Target, 2-dehydro-3-deoxy-6-phosphogalactonate aldolase from Enterobacterales: MAKVVGSRGFVGAGTVLTEHQVYQVADAGGQLIISPNMEPSVIRASCELGLTSLPGIATPSEAFTALHAGASALKLFPAELITPAIVKAMRAVLPAEAVCLPVGGINPDAEQMRRYRQSGARGFGLGGGLYQPGISLTTLRERALAYNSAWHQADKK

Starting binder, a 66-residue minibinder: DDEQFLLMMFPTLEEFTVYITPDEVRIEFDNGEDIIIDLGNDNGNADVIVFVDDKGDIIILIRKRN

Backbone model:
């Protein structure tokens, strides 16, 4: 069982695939719906319940469909495929307020992160680069620190 | 405004407690280990939101703003 101390502890879910799961998260007091895919019924349900929605997309068509359904931000997945050049191309056609977060293949590398930021990314999502089954908590801590440090360095002008 | 986000997602290994201060996020596990994320020189302009899903995964969202 998890305990959160502080005014900013919230419930969310990291892999929401169905509308039913959205309602389950909402019933538990959750505020964040993260999905690996772009399913409009999941996005619409999240939006109608006032929850933050972060669906995965890889193409402009998916991005516009997600935004039209009410997505709060766009998970650009997988970032191994969605390079800074592709992010820049997407930013040229997406609404200025759309938040794009590359996910997958992001390294704790300030220069890589800076290239994404300069291309219009508003941040990053870290999962597989942070954790693999079997790693120690010490390794996880070291990776989290490395990512955080690189991220702050990339924000420097 | 130039808002920047960092999202970290990983499964929990143990039961844990999250402490959030202006300088850091500390996740203390019942096995005696912790993860400390330093918010850096920008800690006065960063917001941290921690989510926990029903499978015990920790989701940390850091939002920096000017």
């Amino acid at each position: 069982m998890a305990k959160v101390v502080g005014s900013r502890g919230f419930v969310g879910a990291g892999t929401v695939l169905t509308e039913h799961q959205v309602y389950q998260v909402a019933d538990a007091g959750g505020q964040l719906i993260i999905s690996p895919n772009m399913e409009p019924s999941v996005i619409r349900a999240s939006c109608e319940l006032g929850l933050t929605s972060l669906p995965g997309i890889a193409t402009p068509s998916e991005a516009f469909t997600a935004l039209h359904a009410g997505a709060s931000a766009l998970k650009l997945f997988p970032a191994e495929l969605i390079t800074p050049a592709i992010v820049k191309a997407m930013r040229a056609v997406l609404p200025a307020e759309a938040v794009c977060l590359p996910v997958g293949g992001i390294n704790p590398d300030a220069e890589q992160m800076r290239r994404y930021r300069q291309s219009g990314a508003r941040g990053f999502g870290l999962g597989g680069g942070l954790y693999q089954p079997g790693i120690s908590l010490t390794t996880l801590r070291e990776r989290a620190l490395a990512y955080n440090s690189a991220w702050h360095q990339a924000d420097k002008k | 405004d130039d808002e920047q986000f960092l999202l970290m997602m990983f499964p929990t290994l143990e039961e844990f407690t999250v402490y959030i201060t202006p300088d850091e996020v500390r996740i203390e596990f019942d096995n005696g280990e912790d993860i400390i994320i330093d918010l850096g020189n920008d800690n006065g302009n960063a917001d941290v939101i921690v989510f926990v899903d029903d499978k015990g995964d920790i989701i940390i969202l850091i939002r920096k703003r000017n």

The binder's first strand paired with the target strand running from Gly123 to Leu126. Its side chains faced the target's Val99 and Leu101 on one side and a helical surface from Leu137 to Asp155 on the other. Other binder strands met the target's N-terminal segment. None of these binders was made or tested; all structures and binding effects are predictions.

## Design 1: position 8

Carrying valine in place of Met8, the binder was predicted to bind worse than the start, which remained the working design. Methionine had reached from the first strand to the target's Leu126, Leu130, Ala144 and Asn148. The variant could not be placed reliably, perhaps because short, branched valine could not span that space.

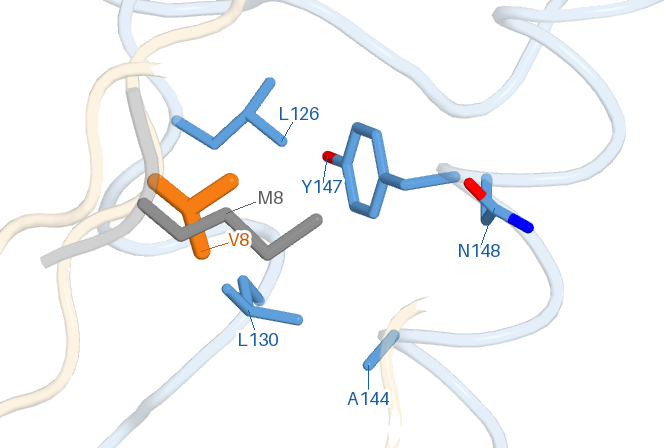
Valine in place of Met8 near target Leu126, Leu130 and Ala144, with the old side chain gray, the new one orange and target residues blue. Each close-up shows one of several predicted models, with close polar atoms joined by dashes; a bond that most other predictions lack is treated as absent in the text.

## Design 2: position 52

When leucine was introduced in place of Val52, the predicted verdict was impairment. Valine, in the fifth strand, had touched the target's Ala2 and shared backbone hydrogen bonding with its Phe10. No dependable complex emerged. Leucine is larger and less inclined to form strands, and either property may have mattered.

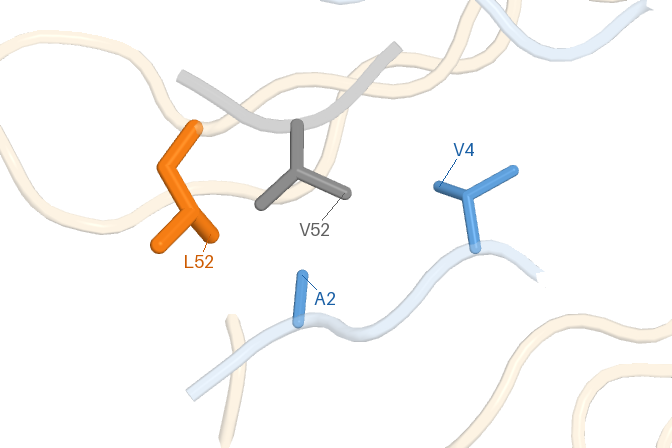
Leucine in place of Val52, near target Ala2 and Val4.

## Design 3: positions 11, 15 and 42

Alanine in place of both Pro11 and Glu15, with asparagine in place of Asp42, was computed to be unfavorable. Proline had rested against the target's Tyr131, glutamate had hydrogen-bonded to the backbone of its Met1, and the loop aspartate had no regular partner. The variant's position was uncertain, and no single substitution could be blamed.

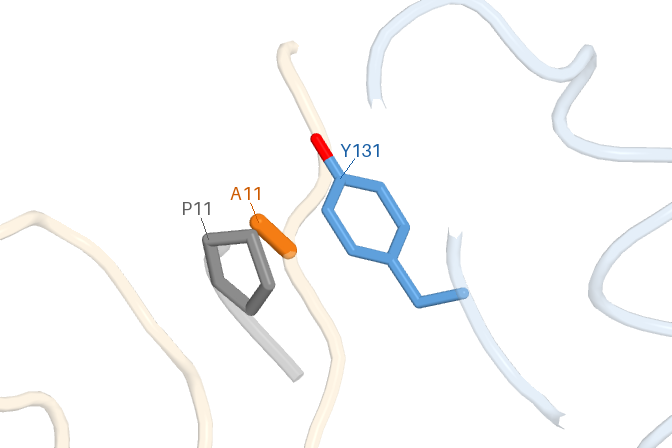
Alanine in place of Pro11, beside target Tyr131.

## Design 4: position 10

With valine in place of Phe10, the binder was expected to bind less well. The ring had extended from the first strand to the target's Tyr131 and Leu140. Modelling found no convincing arrangement for the variant, suggesting that this hydrophobic patch needed more reach than valine offered.

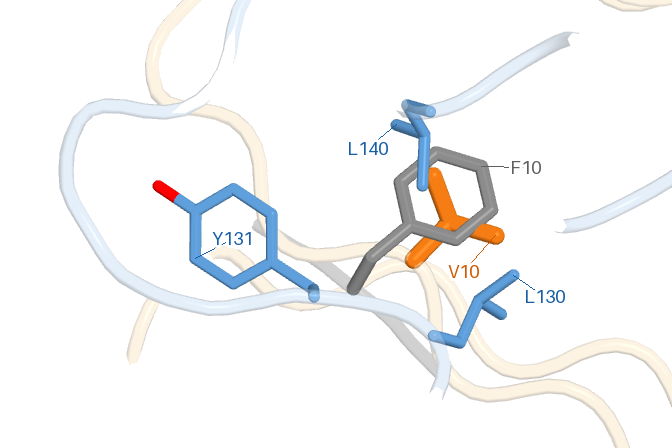
Valine in place of Phe10, near target Leu130, Tyr131 and Leu140.

## Design 5: position 5

Introducing tyrosine in place of Phe5 brought a predicted improvement, and this became the working design. Like phenylalanine, tyrosine lay against the target's Val99, Leu101 and Arg122 and kept the backbone bonds to Arg122 and Phe124. Elsewhere, binder Thr17, Ile20 and Ile37 gained contacts with target Lys3, Val5 and Ala144 respectively, while binder Glu3 lost a hydrogen bond. The added hydroxyl had no evident partner, so the gain may have reflected a small shift of the whole binder.

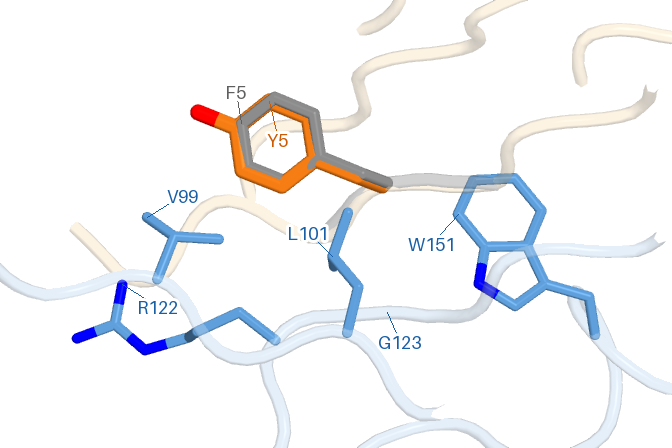
Tyrosine in place of Phe5, near target Val99, Leu101 and Arg122.

## Design 6: position 64

Glutamate in place of Lys64 was modelled as strongly unfavorable. This sixth-strand lysine had hydrogen-bonded to the target's His152, and at the start had also formed a salt bridge with its Asp155. The variant found no well-defined position, plausibly because the substitution set one negative charge near another.

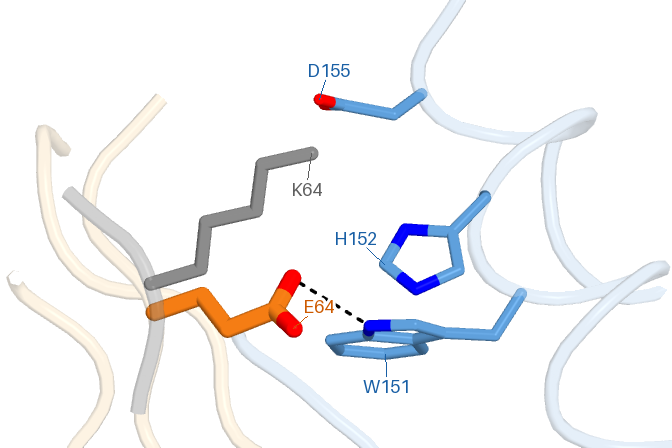
Glutamate in place of Lys64, near target Trp151, His152 and Asp155.

## Design 7: position 9

Carrying glutamine in place of Met9, the binder was predicted to bind better, and the substitution was kept. In the working design, methionine had engaged only through backbone bonding to the target's Leu126, which glutamine preserved. Binder Glu33 lost a salt bridge to target Arg141, and binder Ile37 lost contact with target Asn148. The contacts therefore did not explain the gain.

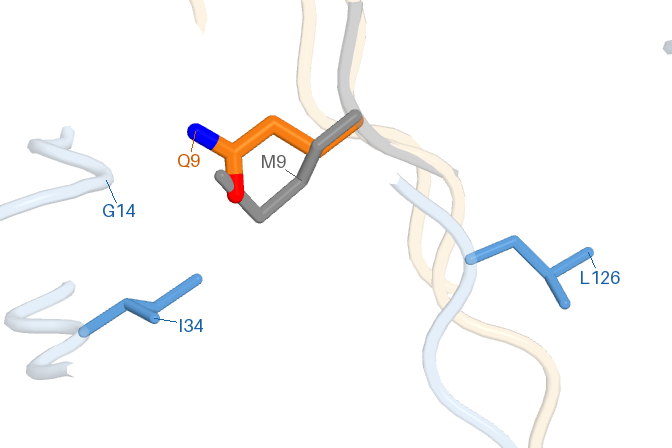
Glutamine in place of Met9, near target Gly14, Ile34 and Leu126.

## Design 8: positions 5, 37 and 40

When arginine went in place of Tyr5, threonine in place of Ile37 and histidine in place of Gly40, the predicted verdict was severe impairment. Tyrosine had covered the target's Val99 and Leu101, while isoleucine had only grazed its Ala144 and Asn148, and glycine its His152. No trustworthy complex resulted. A charge against the hydrophobic strand residues was one possible cause, but the substitutions were not separated.

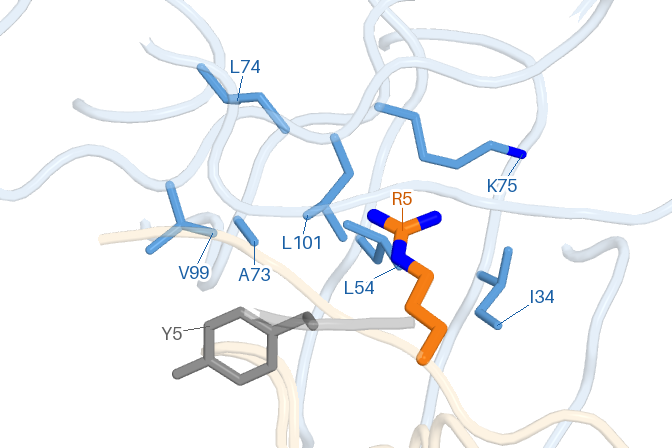
Arginine in place of Tyr5, laid onto the earlier design's pose near target Leu54, Val99 and Leu101.

## Design 9: position 4

Alanine in place of Gln4 was computed to be highly unfavorable. Near the beginning of the first strand, glutamine had lain against the target's Arg117 and Arg122. The alanine variant could not be positioned with certainty, suggesting that a methyl group was too small to support this end of the strand.

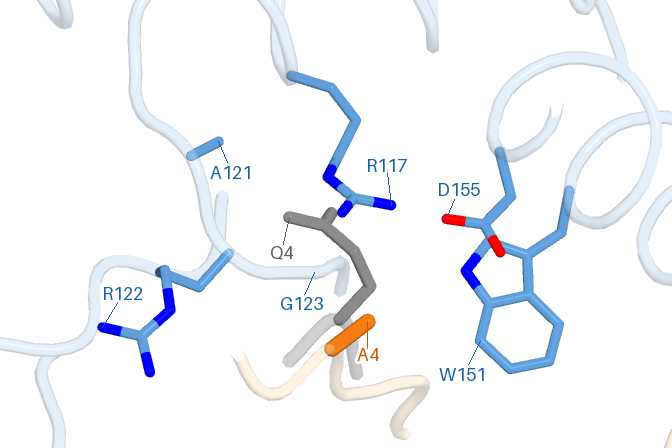
Alanine in place of Gln4, near target Arg117, Arg122 and Trp151.

## Design 10: positions 11, 16 and 53

With asparagine in place of Pro11, aspartate in place of Phe16 and serine in place of Asp53, the binder was expected to bind far worse. Proline had met the target's Tyr131, phenylalanine had touched its Ala2 and paired with the backbone of Met1 and Lys3, and Asp53 had brushed the target's Gly12 to Gly14. The binding mode was unresolved. Losing hydrophobic rings may have hurt, though individual effects remained unknown.

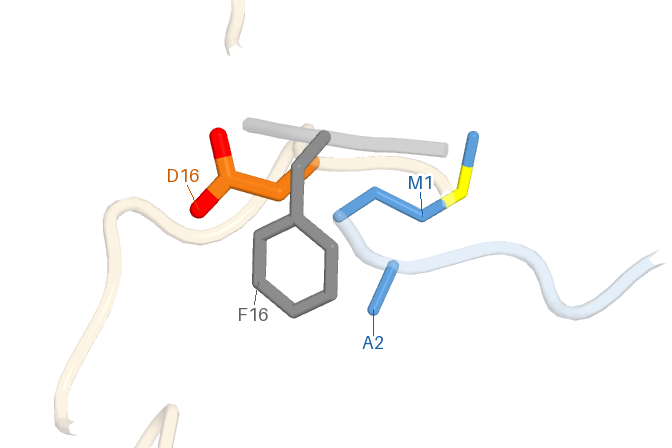
Aspartate in place of Phe16, laid onto the earlier design's pose near target Met1 and Ala2.

## Design 11: position 15

Introducing proline in place of Glu15 gave a predicted improvement and a new working design. Glutamate had touched the target's Met1 and hydrogen-bonded to its backbone, whereas proline made no lasting contact. However, binder Glu33 regained its salt bridge to target Arg141, and binder Asp53 settled against target Ala13. Proline restricts backbone motion and may have helped by shaping this loop.

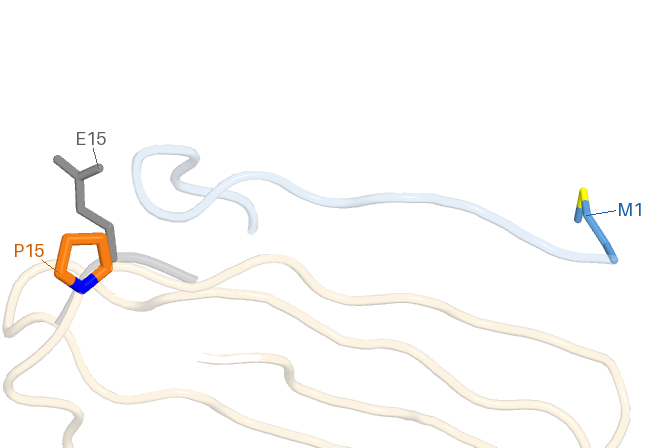
Proline in place of Glu15, near target Met1.

## Design 12: position 40

Aspartate in place of Gly40 was modelled as very unfavorable. The loop glycine had scarcely reached the target's His152, and aspartate pressed against it. Binder Phe51 also gained target Ala13, but binder Glu33 and Asp34 lost their bonds to target Arg141, and binder Asp53 its bond to target Gly14. The added side chain may have nudged the binder away from these polar partners.

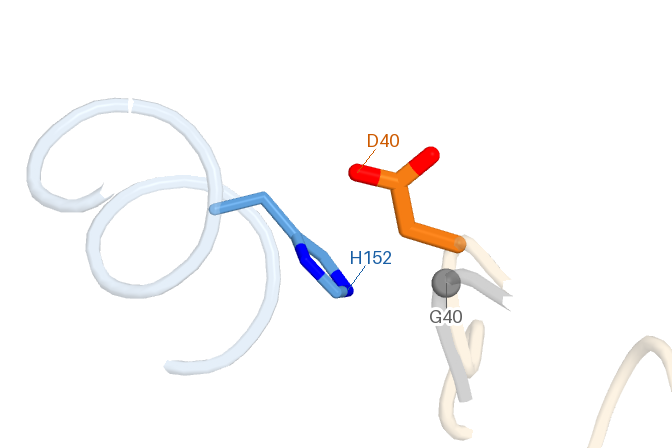
Aspartate in place of Gly40, beside target His152.

## Design 13: positions 18, 34 and 37

Carrying alanine in place of Val18, glutamate in place of Asp34 and leucine in place of Ile37, the binder was predicted to bind better, and all three substitutions were carried forward. Alanine kept the second strand's backbone pairing with target Val5. In the fourth strand, glutamate gave up aspartate's hydrogen bond to target Arg141, while leucine sat against target Ala144 and Asn148, which isoleucine had only skimmed.

Binder Gln4, Leu7 and Lys64 gained packing against target Trp151, Gly125 and His152 respectively, while binder Ile35 and Asn66 lost contacts. A closer fit along the helix was a plausible explanation, but no substitution could be credited alone.

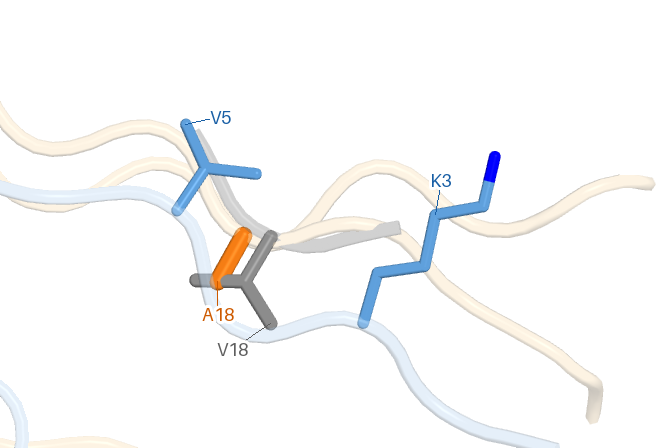
Alanine in place of Val18, near target Lys3 and Val5.

## Design 14: position 40

When lysine was introduced in place of Gly40, the predicted verdict was severe impairment. Glycine had sat just within reach of the target's His152, and the variant had no reliable placement. Since both charges had now fared badly as single substitutions, limited room or a need for glycine's flexibility seemed likelier than a charge effect.

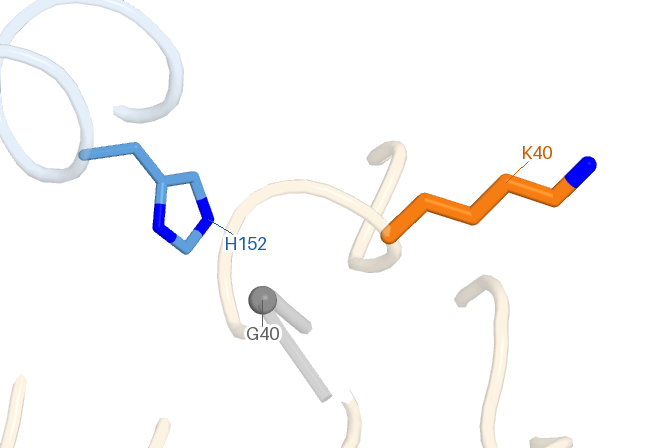
Lysine in place of Gly40, laid onto the earlier design's pose near target His152.

## Design 15: position 4

Arginine in place of Gln4 had no clear computed effect and was not adopted. Glutamine had hydrogen-bonded to the target's Arg117 and lain against its Arg122 and Trp151. Arginine still touched Arg117 and Trp151 and added a salt bridge to target Asp155, but brought positive charge close to both target arginines. Binder Asp2 also lost its salt bridge to Arg117, and binder Tyr5 and Leu7 lost contacts. Gains and losses apparently cancelled.

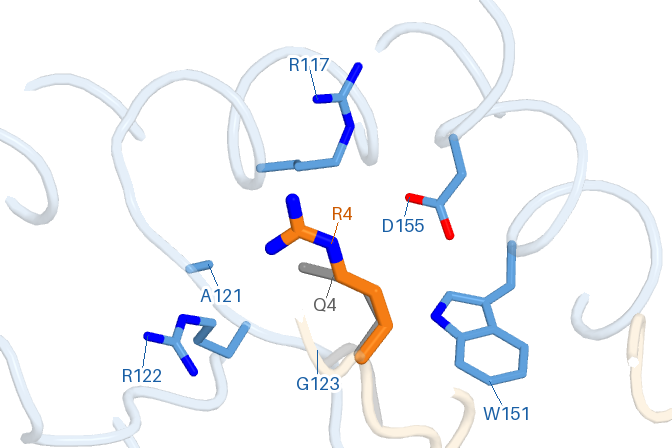
Arginine in place of Gln4, among target Arg117, Arg122, Trp151 and Asp155.

## Design 16: position 7

With alanine in place of Leu7, the binder was expected to bind much worse. Leucine had leaned on the target's Ile34 and Gly125 while its backbone paired with target Phe124 and Leu126. Alanine could in principle make the same backbone bonds, yet no credible complex emerged, suggesting that the pairing needed hydrophobic support.

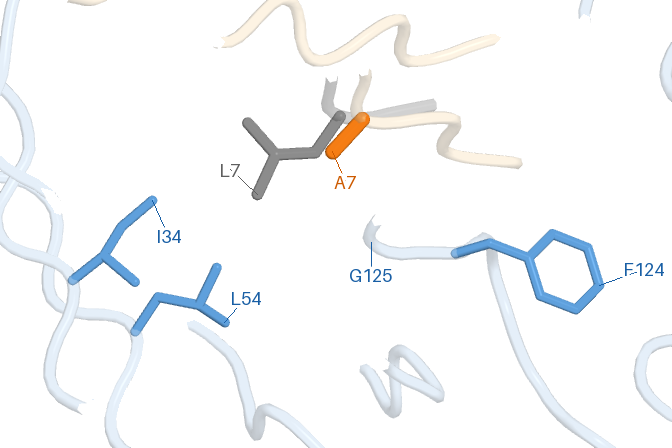
Alanine in place of Leu7, near target Ile34, Phe124 and Gly125.

## Design 17: positions 4, 40 and 61

Introducing arginine in place of Gln4, aspartate in place of Gly40 and phenylalanine in place of Leu61 left predicted binding about unchanged, so the working design stood. Arginine again traded the hydrogen bond to target Arg117 for a salt bridge to target Asp155, while binder Asp2 and Lys64 lost their salt bridges. Aspartate again pressed on target His152. Phenylalanine reached from the sixth strand to target Leu32 and Leu54, where leucine had hardly met Leu32.

That packing may have offset the cost of Asp40, but the working design had also changed since design 12. Either way, the penalty at position 40 depended on context.

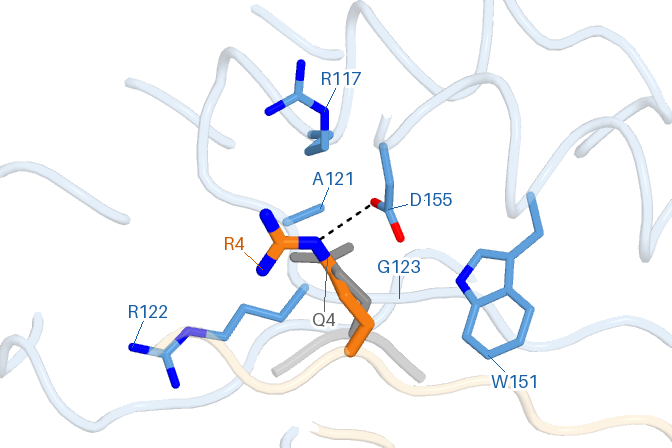
Arginine in place of Gln4, near target Arg117, Trp151 and Asp155.

## Design 18: position 34

Aspartate in place of Glu34 was computed to be essentially neutral and was not kept. Glutamate had made only glancing contact with the target's Arg141, whereas aspartate formed a salt bridge and a backbone hydrogen bond with it. Such bonds may add little when water competes for them. The reversal also suggested that Glu34 had not driven the gain in design 13.

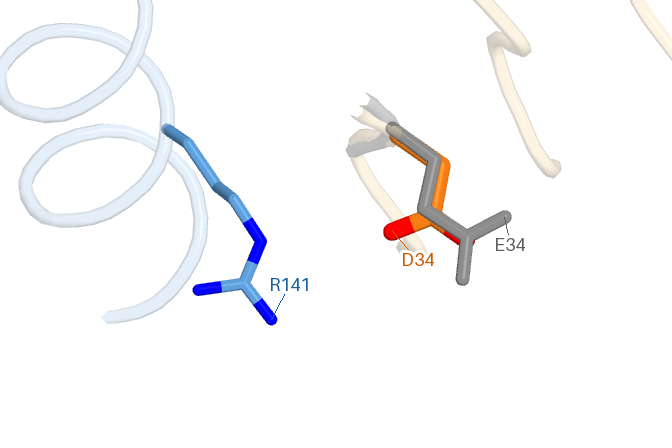
Aspartate in place of Glu34, beside target Arg141.

## Design 19: position 49

Carrying threonine in place of Ile49, the binder was predicted to bind like the working design, which was retained. Neither side chain held a persistent target contact from this fifth-strand position, and both are branched residues suited to strands. Small gains and losses elsewhere, several involving binder Tyr5, apparently balanced.

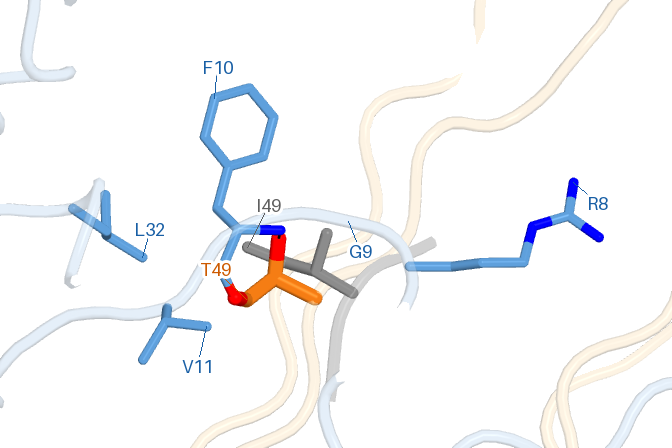
Threonine in place of Ile49, near target Arg8, Phe10 and Leu32.

## The resulting binder

Design 13 was the best overall, with a confidently modelled interface and far better predicted binding than the start. It carried the substitutions to Tyr5, Gln9, Pro15, Ala18, Glu34 and Leu37.

Final binder: DDEQYLLMQFPTLEPFTAYITPDEVRIEFDNGEEIILDLGNDNGNADVIVFVDDKGDIIILIRKRN

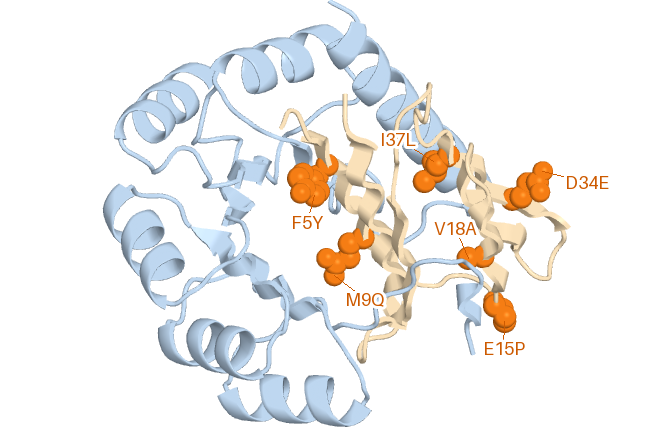
The final complex, with the target pale blue, the binder pale orange and side chains that differ from the start as orange spheres.

## What the predictions favored

The predictions favored a first strand paired with the target's backbone from Arg122 to Leu126 and supported by substantial side chains. On the binder, this meant an aromatic ring at position 5, preferably tyrosine, against target Val99 and Leu101; leucine at 7 against target Ile34; methionine at 8 reaching target Leu130 and Ala144; and phenylalanine at 10 against target Leu140. Position 4 suited a long polar residue near target Arg117 and Trp151.

Around that strand, the favored binder had glutamine at 9, proline at 15 and lysine at 64 near target His152 and Asp155. Leucine at 37 fitted the target helix, and proline at 11 met target Tyr131, though neither position was varied alone. Positions 34 and 49 tolerated the alternatives tried, and an extra salt bridge did not by itself improve predicted binding.

The predictions argued against shrinking binder positions 4, 7, 8 or 10, placing an acid at 64, or enlarging Val52 to leucine. Glycine remained the safest choice at 40, where a side chain was tolerated only alongside other substitutions.